Interviewer: What is the target, and where does the binder sit?

Designer: The target is the sulfur carrier subunit of molybdopterin synthase, from Endopterygota. The site is a largely hydrophobic patch of strands and loops with polar and charged residues around it. All structures and binding effects here are predicted by computation, not measured in a laboratory.

Interviewer: The target's sequence is: MECQVRVLLFAKAREIAGVADDLVEIPRRIHPGELIEIIVQKYRLEDIKDNFILAVNQEFVGGSEALELKDNDEIAVIPPLSGGIYS

The starting design, a 93-residue minibinder, is: NRKLEIAQDRLIMALHNLIYLAKNGLKKKKIKAIKNEAKEIKKEVKEVEKEDLSKKDKKLAKQVKTLIKIAFKLSKKLLRKVKEMKKMGLINN

In silico complex, binder last:
């Protein structure tokens, strides 16, 4: 029971993945940790895994409760701070 | 386009700051300041879009606008939460 979602990758995540957006088959009901692992494996994001932010339809994923995904849902992969403000 | 790259970095920082506030204690003034910065970035992107942008820069502008939407939505959600918690006497800042 999967749905097709749009994964958006920004900045460093986009650079590592080599793509800014992608259509991906994801289980409709999924826990946040499982979703993170699918994204990490697909886009080779192991190096930033612990520090990136996920948003589903522009809402941050918090807690551990299962997500209910639908076709055309939007998953934003926001990378960690790049250290872009060097003092 | 350097302006768009800077806007992207500012928004990523803004989003991480909003997540930090959500986890470590809501502060109305800080959330409002971040929301106002996102509003200023939105204006800056509109000015940049008046230029003839390359395909690469048009795609970057689209990504920056998505980040702006996420920042607005999260900041508005957190401000509603601040208002609700103050009403119930749970915070005063």

Its first and third helices face the target. What does I to A at position 12, in the first helix, do?

Designer: It is predicted to be severely damaging. Isoleucine rests against the target's I78 and P79, while alanine only grazes I78 and L81, probably leaving a hydrophobic gap. The starting design remains the current lead.

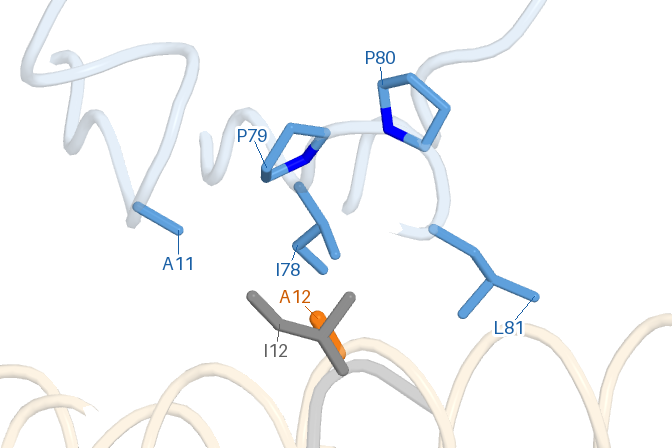
I to A at position 12, with the old side chain gray, the new one orange, and target residues including I78, P79 and L81 blue. Each close-up shows one of several predicted models, with close polar atoms joined by dashes; the text counts only contacts that most of the models share.

Interviewer: And Q to E at position 8, a turn away?

Designer: That is predicted to stabilize the complex, so this mutant becomes the current lead. Glutamine touches the target's A11 and hydrogen-bonds to R14. Negatively charged glutamate forms a salt bridge with R14 and adds a hydrogen bond to the A11 backbone. Either could contribute to the gain.

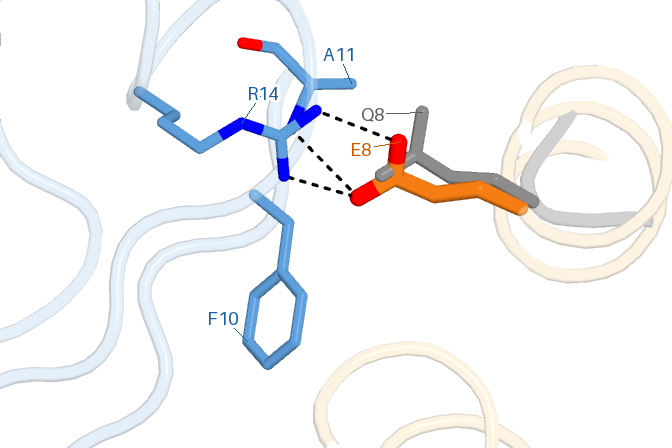
Q to E at position 8, beside target F10, A11 and R14.

Interviewer: With E8 in the binder, what about I to Y at position 19?

Designer: Predicted affinity is about the same, and isoleucine stays. Both side chains lie against the target's I53 and F60, so this part of the first helix seems to have room for a ring, with some shifts in other contacts.

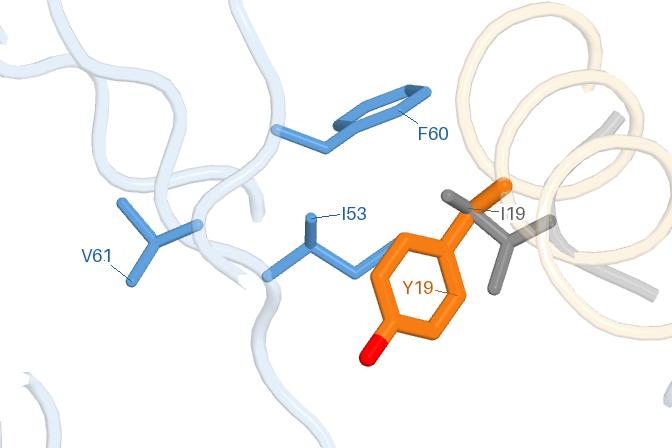
I to Y at position 19, with target I53, F60 and V61.

Interviewer: How does L to I at position 15 fare?

Designer: It is predicted to be tolerated, without displacing the current lead. Leucine reaches from the first helix to the target's F60 and I78. Isoleucine meets only I78, but the binder's I70 now touches that residue too, which may compensate.

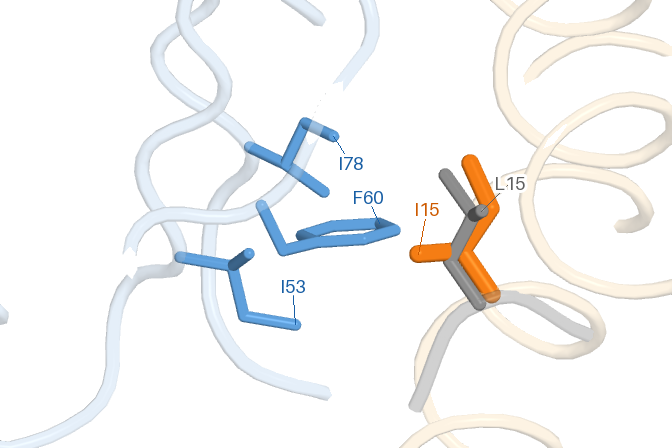
L to I at position 15, near target I53, F60 and I78.

Interviewer: What happens with E to Y at position 8?

Designer: Predicted affinity hardly moves, so glutamate is kept. Tyrosine gives up the salt bridge to the target's R14, but leans on F10 and still hydrogen-bonds to the A11 backbone. Negative charge therefore seems replaceable here, and the shared backbone bond may be what matters.

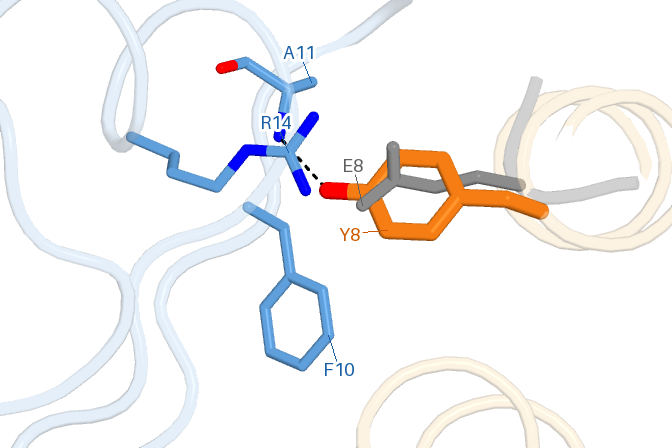
E to Y at position 8, with target F10, A11 and R14.

Interviewer: In the third helix, what about L to Q at position 74?

Designer: This substitution is predicted to be advantageous, and it joins E8 in the current lead. Leucine simply touches the target's F60. Glutamine preserves that contact while hydrogen-bonding to E59 and the backbone of Q58. Its amide probably suits this loop by pairing with polar groups that leucine cannot satisfy.

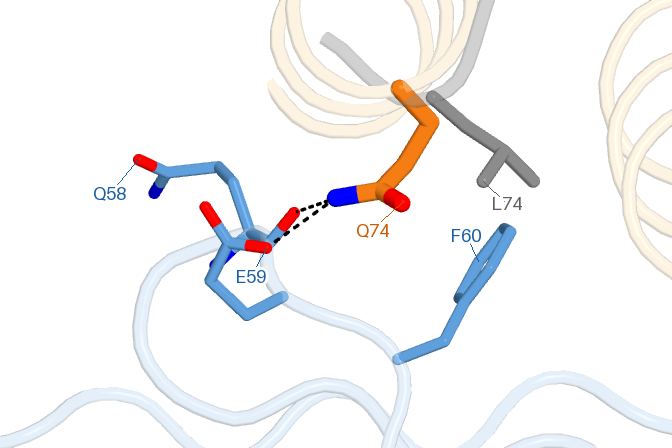
L to Q at position 74, alongside target Q58, E59 and F60.

Interviewer: And L to R at position 67, in the same helix?

Designer: Predicted affinity is far lower, so leucine stays. It covers the target's F10 and I78. Arginine keeps F10, reaches L8 and hydrogen-bonds to the L9 and A20 backbones, but leaves I78 and brings its positive charge near R14. The binder's I12 also loses target I78. Repulsion and poorer hydrophobic packing likely outweigh the new bonds.

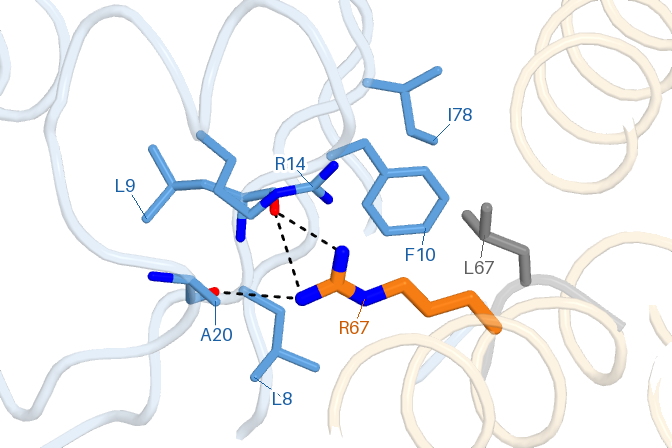
L to R at position 67, among target L8, L9, F10, R14, A20 and I78.

Interviewer: What comes of K to I at position 73?

Designer: The predicted effect is neutral, and lysine is retained. Isoleucine still touches the target's Q58 but forfeits the salt bridge to E59 and the hydrogen bond to the N57 backbone. Those links may be worth little, as is common where water competes for them.

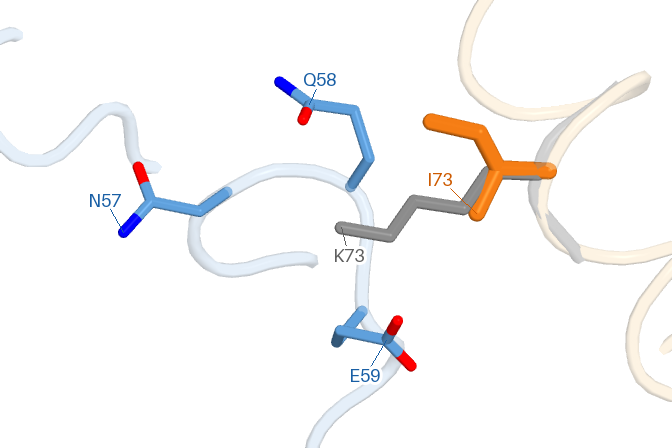
K to I at position 73, by target N57, Q58 and E59.

Interviewer: Back in the first helix, how about H to F at position 16?

Designer: It is predicted to be tolerated, though it isn't carried forward. Histidine nestles against the target's I53, P80 and L81 and hydrogen-bonds to the P79 backbone. Phenylalanine cannot make that bond, but its ring meets I53, P79, P80 and Y86, apparently an even trade.

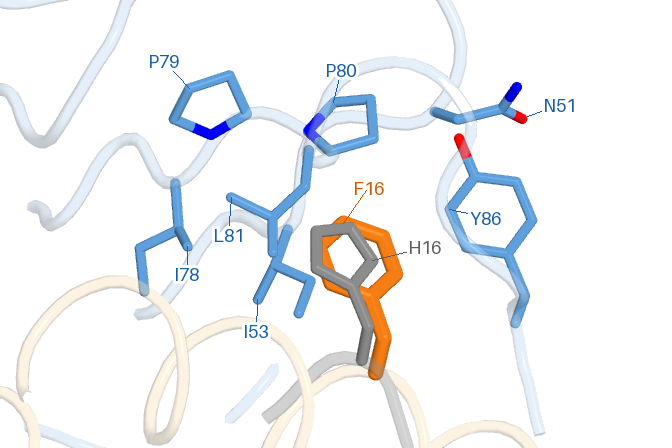
H to F at position 16, with target I53, P79, P80, L81 and Y86.

Interviewer: And M to R at position 13?

Designer: There is no appreciable change in predicted affinity, so methionine stays. Either residue touches the target's L81, arginine presumably through the hydrocarbon part of its side chain.

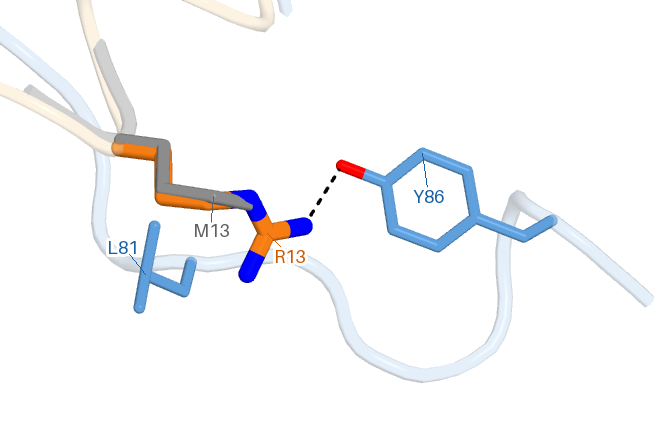
M to R at position 13, near target L81 and Y86.

Interviewer: What does K to I at position 62, in the third helix, do?

Designer: It is predicted neither to stabilize nor to destabilize the complex, and the current lead stands. Lysine sits near the target's similarly charged R6. Isoleucine removes that pairing but finds no lasting contact, which suggests any repulsion is mild.

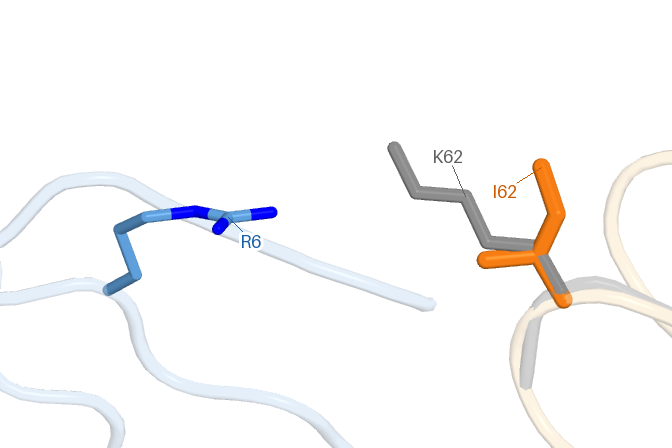
K to I at position 62, with target R6.

Interviewer: How about I to V at position 19?

Designer: Valine is predicted to be tolerated, with no gain to carry forward. Although a carbon smaller than isoleucine, it still reaches the target's I53 and F60.

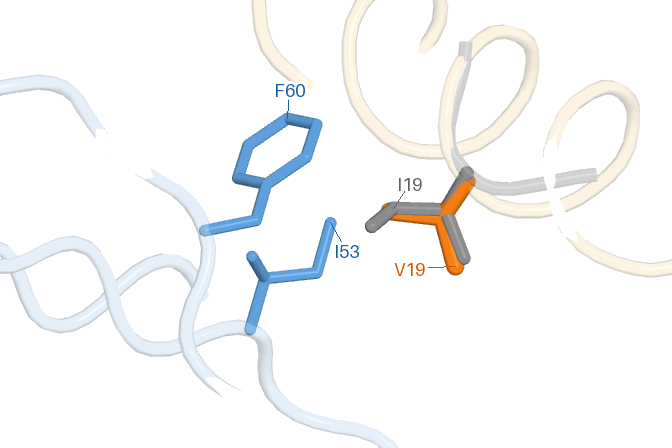
I to V at position 19, beside target I53 and F60.

Interviewer: And I to A at position 19?

Designer: Predicted affinity again holds level, and isoleucine remains. Alanine keeps the target's F60 but loses I53, while the binder's L67 and I70 lose touch with target I78 and F60, respectively. The contacts don't explain why this costs so little.

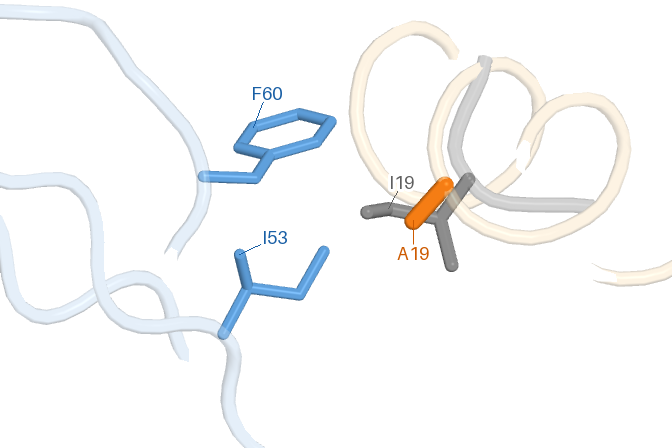
I to A at position 19, with target I53 and F60.

Interviewer: What about I to L at position 70, in the third helix?

Designer: This mutant is predicted to match the current lead, which stays. Both isomers contact the target's Q58 and F60. Leucine adds A55 and a backbone hydrogen bond with Q58, but the binder's K73 loses its bond to target N57 and its packing against E59. The changes may cancel.

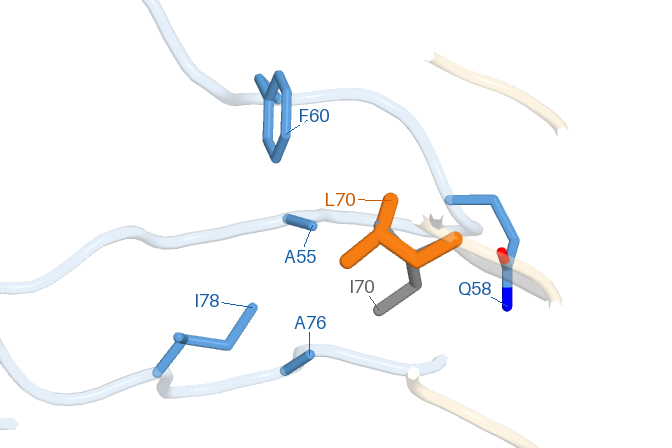
I to L at position 70, among target A55, Q58 and F60.

Interviewer: How does Q to N at position 74 compare?

Designer: It is predicted to be tolerated, and glutamine is kept. The shorter amide still touches the target's F60 and bonds to the Q58 backbone, exchanging the hydrogen bond to E59 for one to the F60 backbone. That supports the idea that this loop suits an amide.

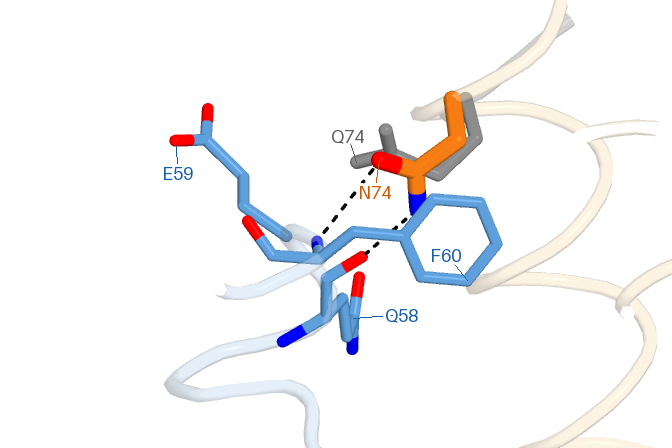
Q to N at position 74, by target Q58, E59 and F60.

Interviewer: What happens with L to W at position 15?

Designer: It is predicted to destabilize the complex greatly, so it is dropped. Tryptophan adds the target's I53 and A55 to leucine's partners, F60 and I78. However, the binder's I70 loses target F60, and the binder's Q74 loses its hydrogen bonds to target Q58 and E59. The bulky ring probably crowds the third helix away from that loop.

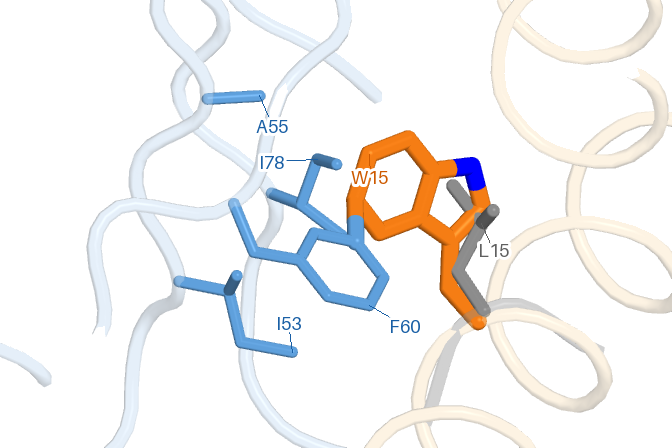
L to W at position 15, with target I53, A55, F60 and I78.

Interviewer: And I to L at position 19?

Designer: Predicted affinity is essentially unchanged, as is the current lead. Leucine meets the target's I53 and F60 just as isoleucine does, although the binder's I70 slips off F60. Shape seems to matter little here.

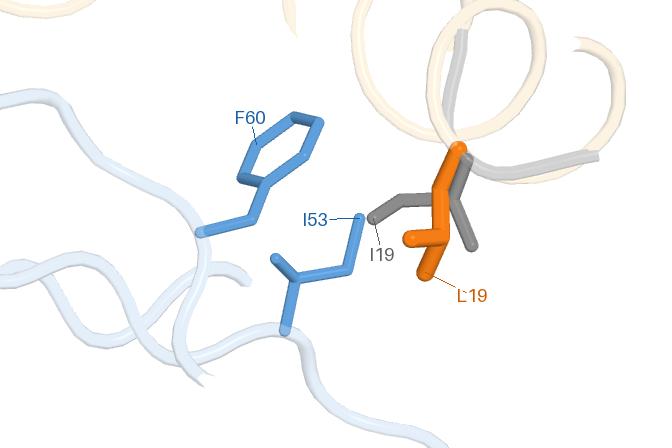
I to L at position 19, near target I53 and F60.

Interviewer: What about I to M at position 12?

Designer: Predicted affinity is lower, so isoleucine stays. Methionine keeps the target's I78 and P79 and adds A11, so the contacts alone don't account for the loss. Perhaps branched isoleucine fits more snugly than a flexible chain, while filling space that alanine cannot.

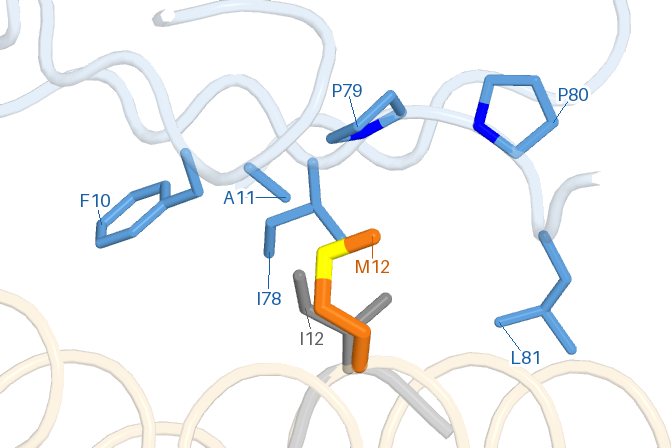
I to M at position 12, beside target A11, I78 and P79.

Interviewer: How does M to E at position 13 fare?

Designer: It is predicted to be neutral and isn't adopted. Glutamate touches the target's L81, as methionine and arginine do, so charge appears unimportant at this spot.

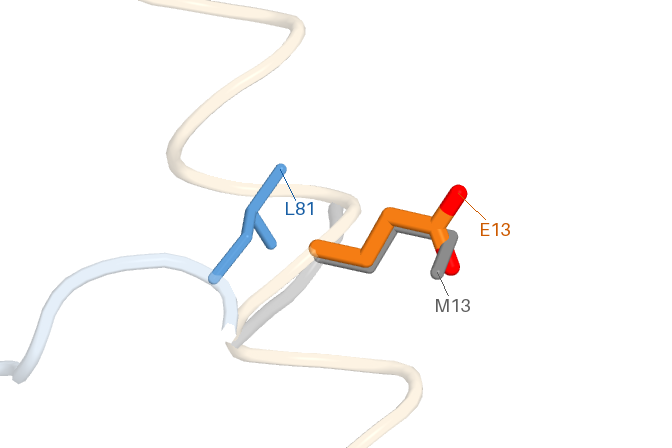
M to E at position 13, with target L81.

Interviewer: Which design comes out best overall?

Designer: The one carrying Q to E at position 8 and L to Q at position 74. Its predicted affinity is far higher than the starting design's, and its interface is modelled with confidence. Its sequence is: NRKLEIAEDRLIMALHNLIYLAKNGLKKKKIKAIKNEAKEIKKEVKEVEKEDLSKKDKKLAKQVKTLIKIAFKQSKKLLRKVKEMKKMGLINN

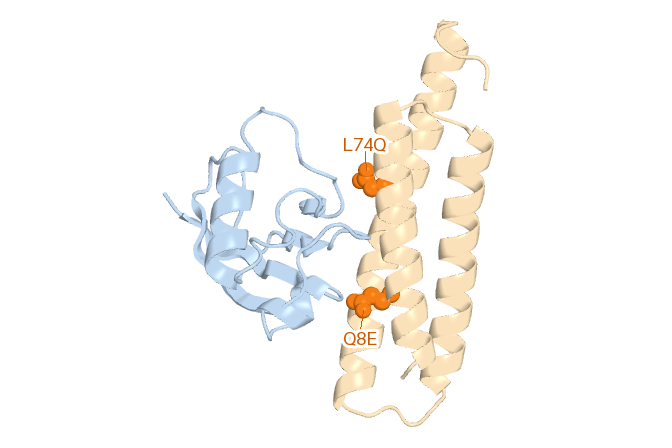
The whole final complex, with the target pale blue, the binder pale orange and the side chains that differ from the start as orange spheres.

Interviewer: So what does this target want from a binder?

Designer: The predictions favor medium-sized aliphatic side chains over the target's I78 and its neighbors: isoleucine at binder position 12, leucine or isoleucine at 15, and leucine at 67. Around that core, they favor hydrogen bonds to the target's loop backbones, from glutamate or tyrosine at binder position 8 to target A11, and from an amide at binder position 74 to target Q58. Binder positions 13, 16, 19, 62, 70 and 73 accept the substitutions discussed with little predicted effect.

The predictions argue against alanine or methionine at binder position 12, tryptophan at 15, and arginine at 67, close to the target's R14. A side chain that reaches more of the target can still lower predicted affinity, so judge it also by what its neighbors lose.